Q: The target is the phosphocarrier protein HPr from Lachnospiraceae: MVEGVARISNPTGLHARSASQFTHFTNKFKCKIHLVQDDVISNAKSILNVLVLGLEQGMDVTVRVDGPNEKNVLKEVINYIETLED

The starting nanobody, numbered sequentially along its chain, is: EVQLVESGGGLVQPGGSLRLSCAASGSVSNVIVQAWYRQAPGKGRELVAGIFSDGTIYYADSVKGRFTISRDNAKNTLYLQMNSLRPEDTAVYYCAFAIQRGGTPVLRSYWGQGTLVTVSS

Computed backbone of the complex, before any changes:
Amino acid sequence: MVEGVARISNPTGLHARSASQFTHFTNKFKCKIHLVQDDVISNAKSILNVLVLGLEQGMDVTVRVDGPNEKNVLKEVINYIETLED
Amino acid sequence: EVQLVESGGGLVQPGGSLRLSCAASGSVSNVIVQAWYRQAPGKGRELVAGIFSDGTIYYADSVKGRFTISRDNAKNTLYLQMNSLRPEDTAVYYCAFAIQRGGTPVLRSYWGQGTLVTVSS
Repeated sequence: MVEGVARISNPTGLHARSASQFTHFTNKFKCKIHLVQDDVISNAKSILNVLVLGLEQGMDVTVRVDGPNEKNVLKEVINYIETLED
Repeated sequence: EVQLVESGGGLVQPGGSLRLSCAASGSVSNVIVQAWYRQAPGKGRELVAGIFSDGTIYYADSVKGRFTISRDNAKNTLYLQMNSLRPEDTAVYYCAFAIQRGGTPVLRSYWGQGTLVTVSS
């Protein structure tokens, strides 16, 4: 299991459309992927979890990856989040 | 401007049942997700069950078949019926509403203060 921090930089953050696109992206990997903020641990493959997390511009979120190729998957997920565009 | 208050927690023996309620007050409109989370001692807060605005329901695998989420939109109240309770269900249970602000795709999440459920002999 590996962790890293991603920063949300796009103005609208992870809203309904971008949250759906994000979960399609994360579902490509076999790893367990979680987003952690404060005490909340959210399955990054679940759109419901991502929506309730309420990630807005300027927030940091911890990405937790556990499984095959976890270090590379972590880098890909962090890059995806940090390069979100509206 | 939205307040959520959970109720219905308590002490129950294994195999017992409890019904949780979450009452929402304030400017409650455009609710996209209504959900129950729980936080066991020394653990993070994790999703238990949720309902989308279109009525689609999700359950965590650990509670499928034992818990039932429901809502009364006229009263802005969310429910969780918990049956066949086990010691590992012991946690503080929180409700959360994710609400879309008018004119933007941004969601804002509101959380209650939690209600304690203890399952013990």

A: All structures and binding outcomes here are computed predictions rather than measurements.

Q: Does binding get worse or better with V33L + S109T?

A: Much worse, by prediction. In CDR1, V33 meets target L48, L51 and V52, but leucine reaches only L48, and other binder contacts slip. In CDR3, T109 keeps serine's hydrogen bond to the target's V52 backbone. Added bulk at either site could be responsible.

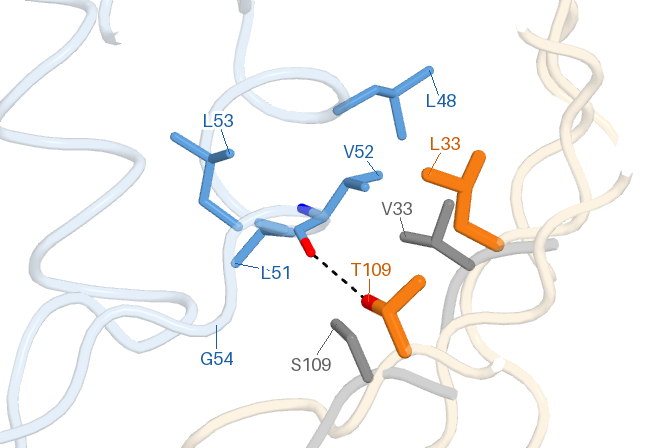
V33L + S109T near target L48, L51 and V52, with old side chains gray, new ones orange and target residues blue. The close-ups each come from a single predicted structure, whose polar contacts are dashed; the description keeps to bonds found in a majority of the models.

Q: In what direction, if any, would P105→N move binding?

A: Sharply downward, as modelled. This CDR3 proline rests against target T12 and H15; asparagine keeps only H15. Losing the rigid ring may also loosen the loop.

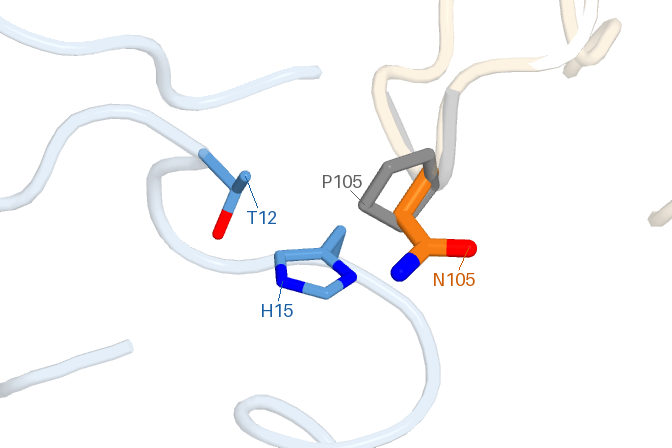
P105→N beside target T12 and H15.

Q: What does F52→L do to the strength of the complex?

A: It is predicted to strengthen it, and this mutant becomes the current lead. The smaller CDR2 side chain gives up target I47 but keeps L48, which binder Y58 now reaches too. Leucine may let that hydrophobic patch settle closer.

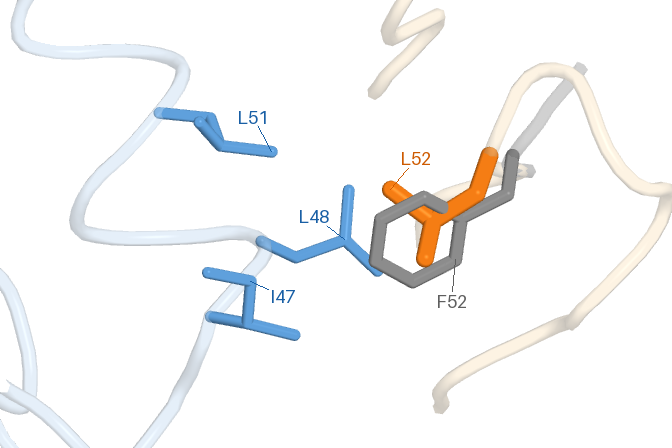
F52→L near target I47, L48 and L51.

Q: How would S109→V fare against the current lead?

A: Likely far worse. Valine lies against target V52 but lacks the hydroxyl that bonds to its backbone, probably leaving a polar group unpaired.

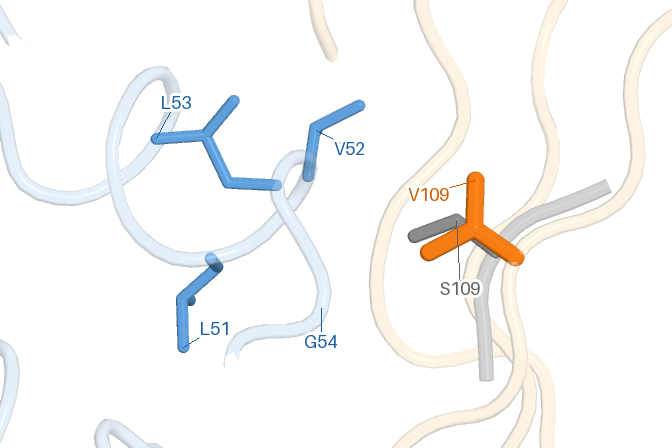
S109→V near target L51, V52, L53 and G54.

Q: Is binding better or worse with G50→Y + L107→V?

A: Worse, most likely, and the binder docks differently. In CDR2, G50 only grazes target L48, whereas tyrosine meets I47 and hydrogen-bonds to S20. In CDR3, valine keeps target L51 but loses leucine's packing and backbone hydrogen bond with H15. Either change might drive the shift.

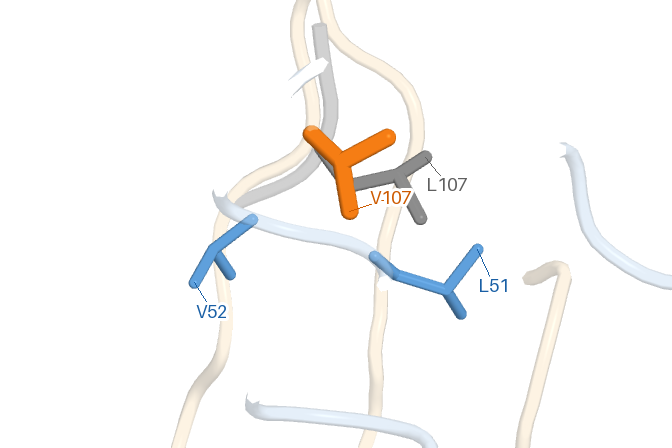
L107→V near target L51 and V52, with the old binder laid onto the new pose.

Q: Which way would S29→T move binding?

A: It is expected to stay put. Neither side chain at this CDR1 position makes lasting contact with the target.

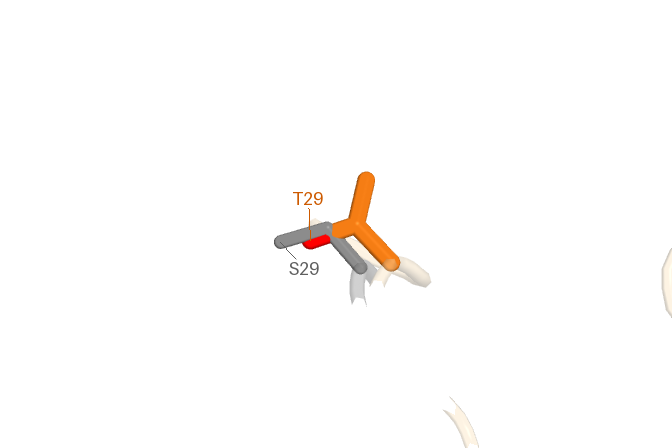
S29→T, with no target residue close enough to draw.

Q: What does Y58→L + P105→Q do to the complex?

A: Nothing notable is predicted. In CDR2, leucine preserves tyrosine's contact with target L48. Glutamine trades target T12 for H15, and binder Q39 loses its hydrogen bond to target D39. The contacts don't explain why glutamine is tolerated here when asparagine is not.

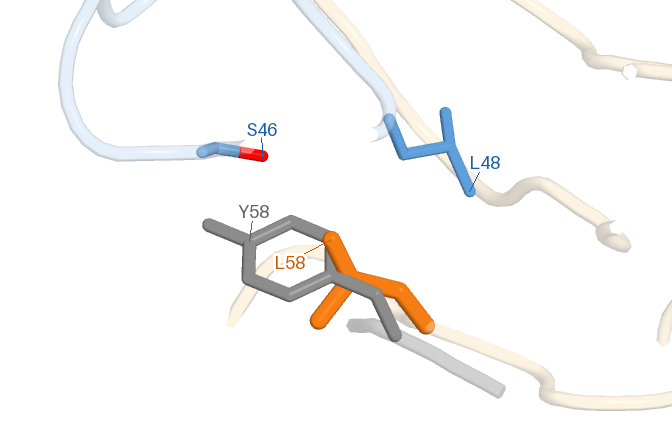
Y58→L near target S46 and L48.

Q: How would a binder carrying V33→A compare with the current lead?

A: Likely better, and it takes over as lead. Alanine only brushes target L48, L51 and V52, where valine presses against them, but neighboring binder I32 now reaches L51. A smaller side chain seems to make room for the target's helix.

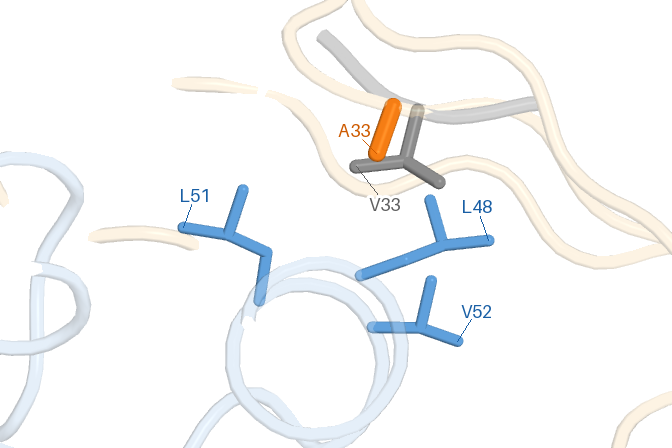
V33→A facing target L48, L51 and V52.

Q: Does L52→V make binding worse or better?

A: Most likely neither, so leucine stays. The binder's residue 52 switches from target L48 to L51, binder A33 also meets L51, and S109 adds a hydrogen bond to the target's G54 backbone. Either aliphatic side chain appears to fit.

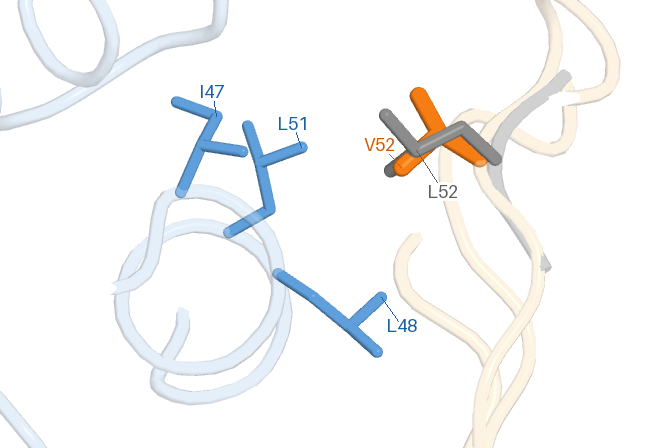
L52→V near target I47, L48 and L51.

Q: Where would A98→P take binding?

A: Steeply downward, by prediction, and no reliable binding arrangement emerges. A98, at the base of CDR3, lightly touches target L51 and V52. Proline may distort the backbone supporting the loop.

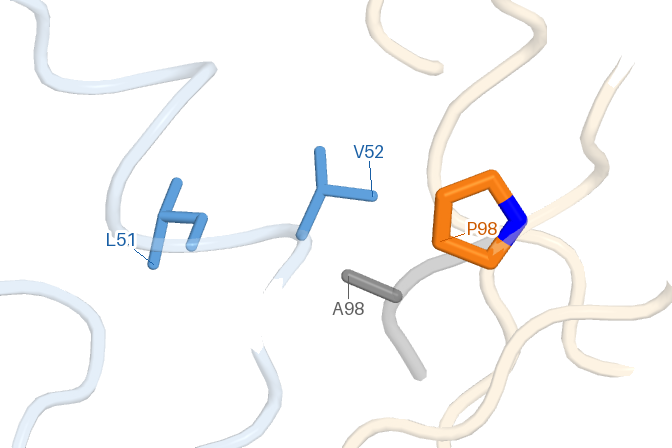
A98→P near target L51 and V52.

Q: What does A98→V + L107→R do to the complex's strength?

A: It greatly weakens it in the model. Valine gains a firmer contact with target V52, but arginine only skims H15 and L51, where leucine sits snugly. Binder I32, P105 and V106 lose contacts too. Crowding at 98 or a charge beside the hydrophobic patch could be the cause.

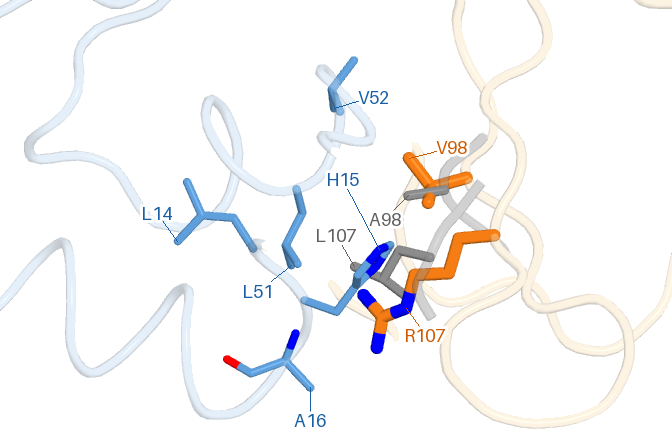
A98→V + L107→R near target H15, A16, L51 and V52.

Q: How would Y58→D fare relative to the current lead?

A: Likely on par, and it is not kept. Aspartate leaves target L48 and just grazes S46. Binder I32 loses target L51, and binder R108 its salt bridge to target E56. The contacts don't show why these losses cost so little.

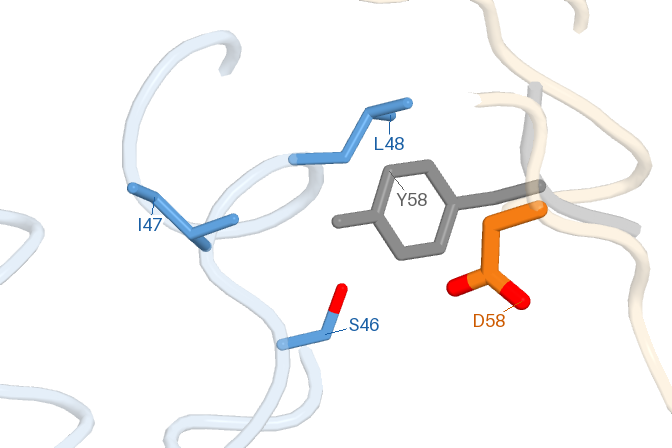
Y58→D near target S46, I47 and L48.

Q: Would L52→F + Y58→V improve or worsen binding?

A: Worsen it considerably, most likely. Phenylalanine regains target I47 alongside L48, but valine loses tyrosine's hold on L48, and binder I32 leaves L51. This fits the earlier preference for leucine at 52, though valine may contribute.

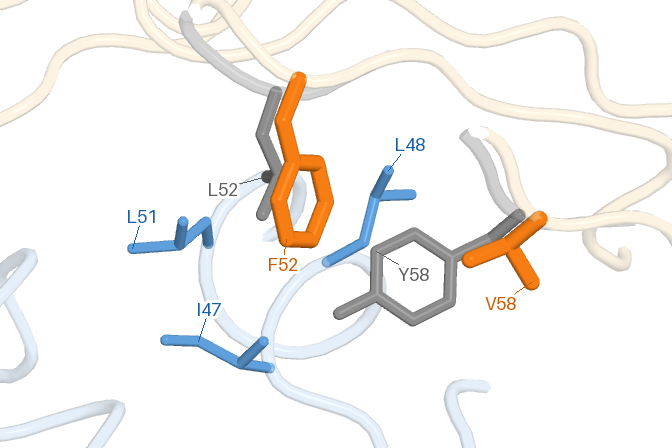
L52→F + Y58→V near target I47, L48 and L51.

Q: In what direction would L107→A shift binding?

A: Downward, as computed. Alanine still touches target H15 and makes a backbone hydrogen bond to it, but no longer reaches L51, while binder P105 loses H15. Leucine's value seems to lie in spanning H15 and L51.

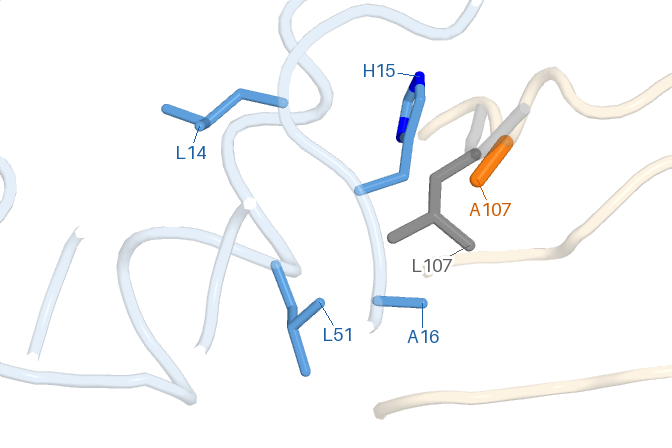
L107→A near target H15 and L51.

Q: What effect does A98→L + L107→Y have on the complex?

A: A large predicted weakening. Leucine at 98 presses on target L51, and tyrosine adds A16 to the H15 and L51 contacts. Yet binder I32, P105 and V106 all lose contacts, suggesting that the combined bulk displaces its neighbors.

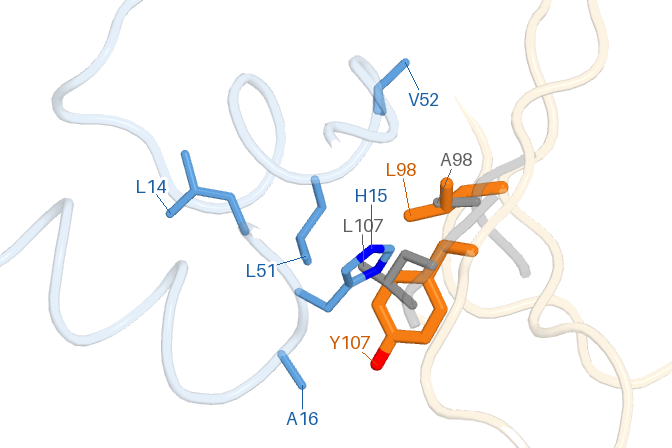
A98→L + L107→Y near target H15, A16, L51 and V52.

Q: How would I32→R stand against the current lead?

A: Likely far worse, with no dependable docking predicted. This CDR1 isoleucine lies against target L51, a nonpolar surface that probably suits a long, charged side chain poorly.

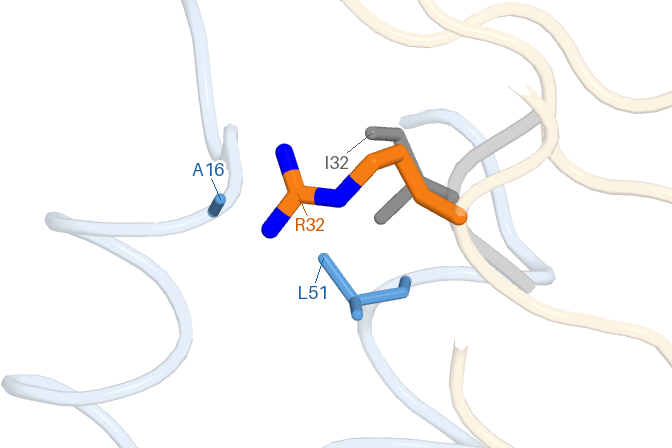
I32→R near target A16 and L51.

Q: Is binding worse or better with Y58→E + V106→A?

A: Better, most likely, making this the current lead. Glutamate exchanges contact with target L48 for a hydrogen bond to S46, which the shorter aspartate only grazes. In CDR3, alanine keeps target T12 but lets go of E56. Binder Y37 gains a hydrogen bond to target N49, while the I32 contact and R108 salt bridge disappear. Neither change can be credited alone.

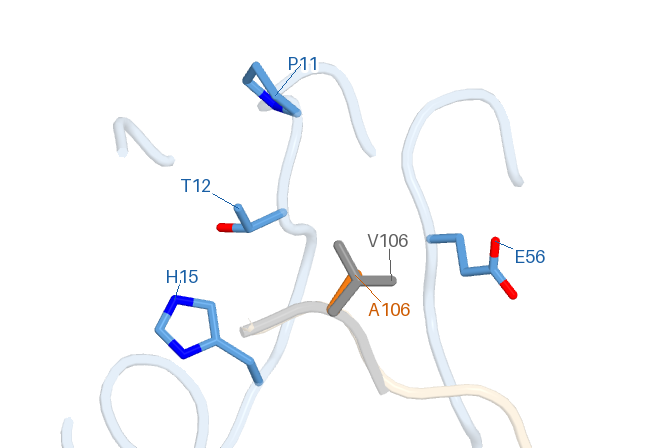
V106→A near target T12, H15 and E56.

Q: Which way, if any, would A35→V + P105→Y move binding?

A: Far downward, by prediction. In CDR1, valine presses on target V52, which alanine merely brushes. Tyrosine loses proline's T12 contact and scarcely meets H15. Binder E58 gains target L48, but binder L47 loses it and L107 loses H15. Either enlargement may disturb the fit.

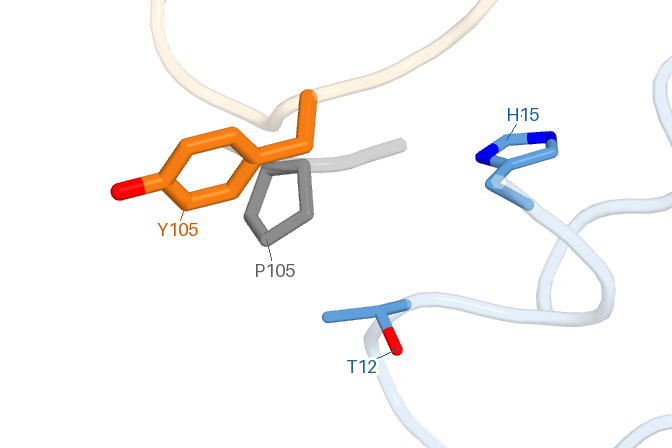
P105→Y beside target T12 and H15.

Q: Which design is best overall?

A: The one carrying V33→A + F52→L + Y58→E + V106→A, with a confidently modelled interface and far better predicted binding than the start: EVQLVESGGGLVQPGGSLRLSCAASGSVSNVIAQAWYRQAPGKGRELVAGILSDGTIEYADSVKGRFTISRDNAKNTLYLQMNSLRPEDTAVYYCAFAIQRGGTPALRSYWGQGTLVTVSS

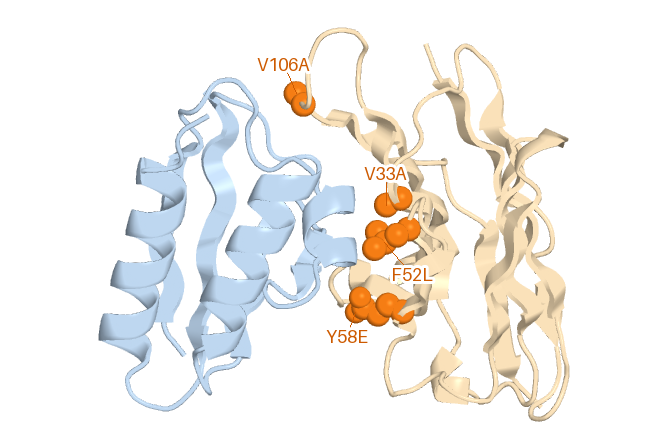
The final complex, with the target pale blue, the binder pale orange and changed side chains as orange spheres.

Q: What does this target want from a binder?

A: The predictions favor close, uncrowded hydrophobic coverage of target L48, L51 and V52. On the binder, that means alanine at 33, leucine or valine at 52, and leucine at 107 spanning target H15 and L51. P105 and A106 cover target T12, although glutamine at 105 is tolerated in one pairing.

The framework, left unchanged throughout, carries much of the modelled interface. Binder Y37 and W111 cover target V40 and V52, L47 meets L48 and N49, and R45 pairs backbone to backbone with D39 and I41.

Among polar contacts, the predictions favor keeping binder S109, whose hydroxyl can bond to the target backbone around V52 and G54. Position 58 is more permissive, with glutamate reaching target S46. Binder Y37, Q39 and R101 also pair with target N49, D39 and E56, respectively.

The predictions argue against arginine at 32, proline at 98, asparagine at 105, alanine at 107 and valine at 109. Enlarging 33, 35, 50 or 98, or putting arginine or tyrosine at 107, also looks risky, though that evidence comes from paired changes.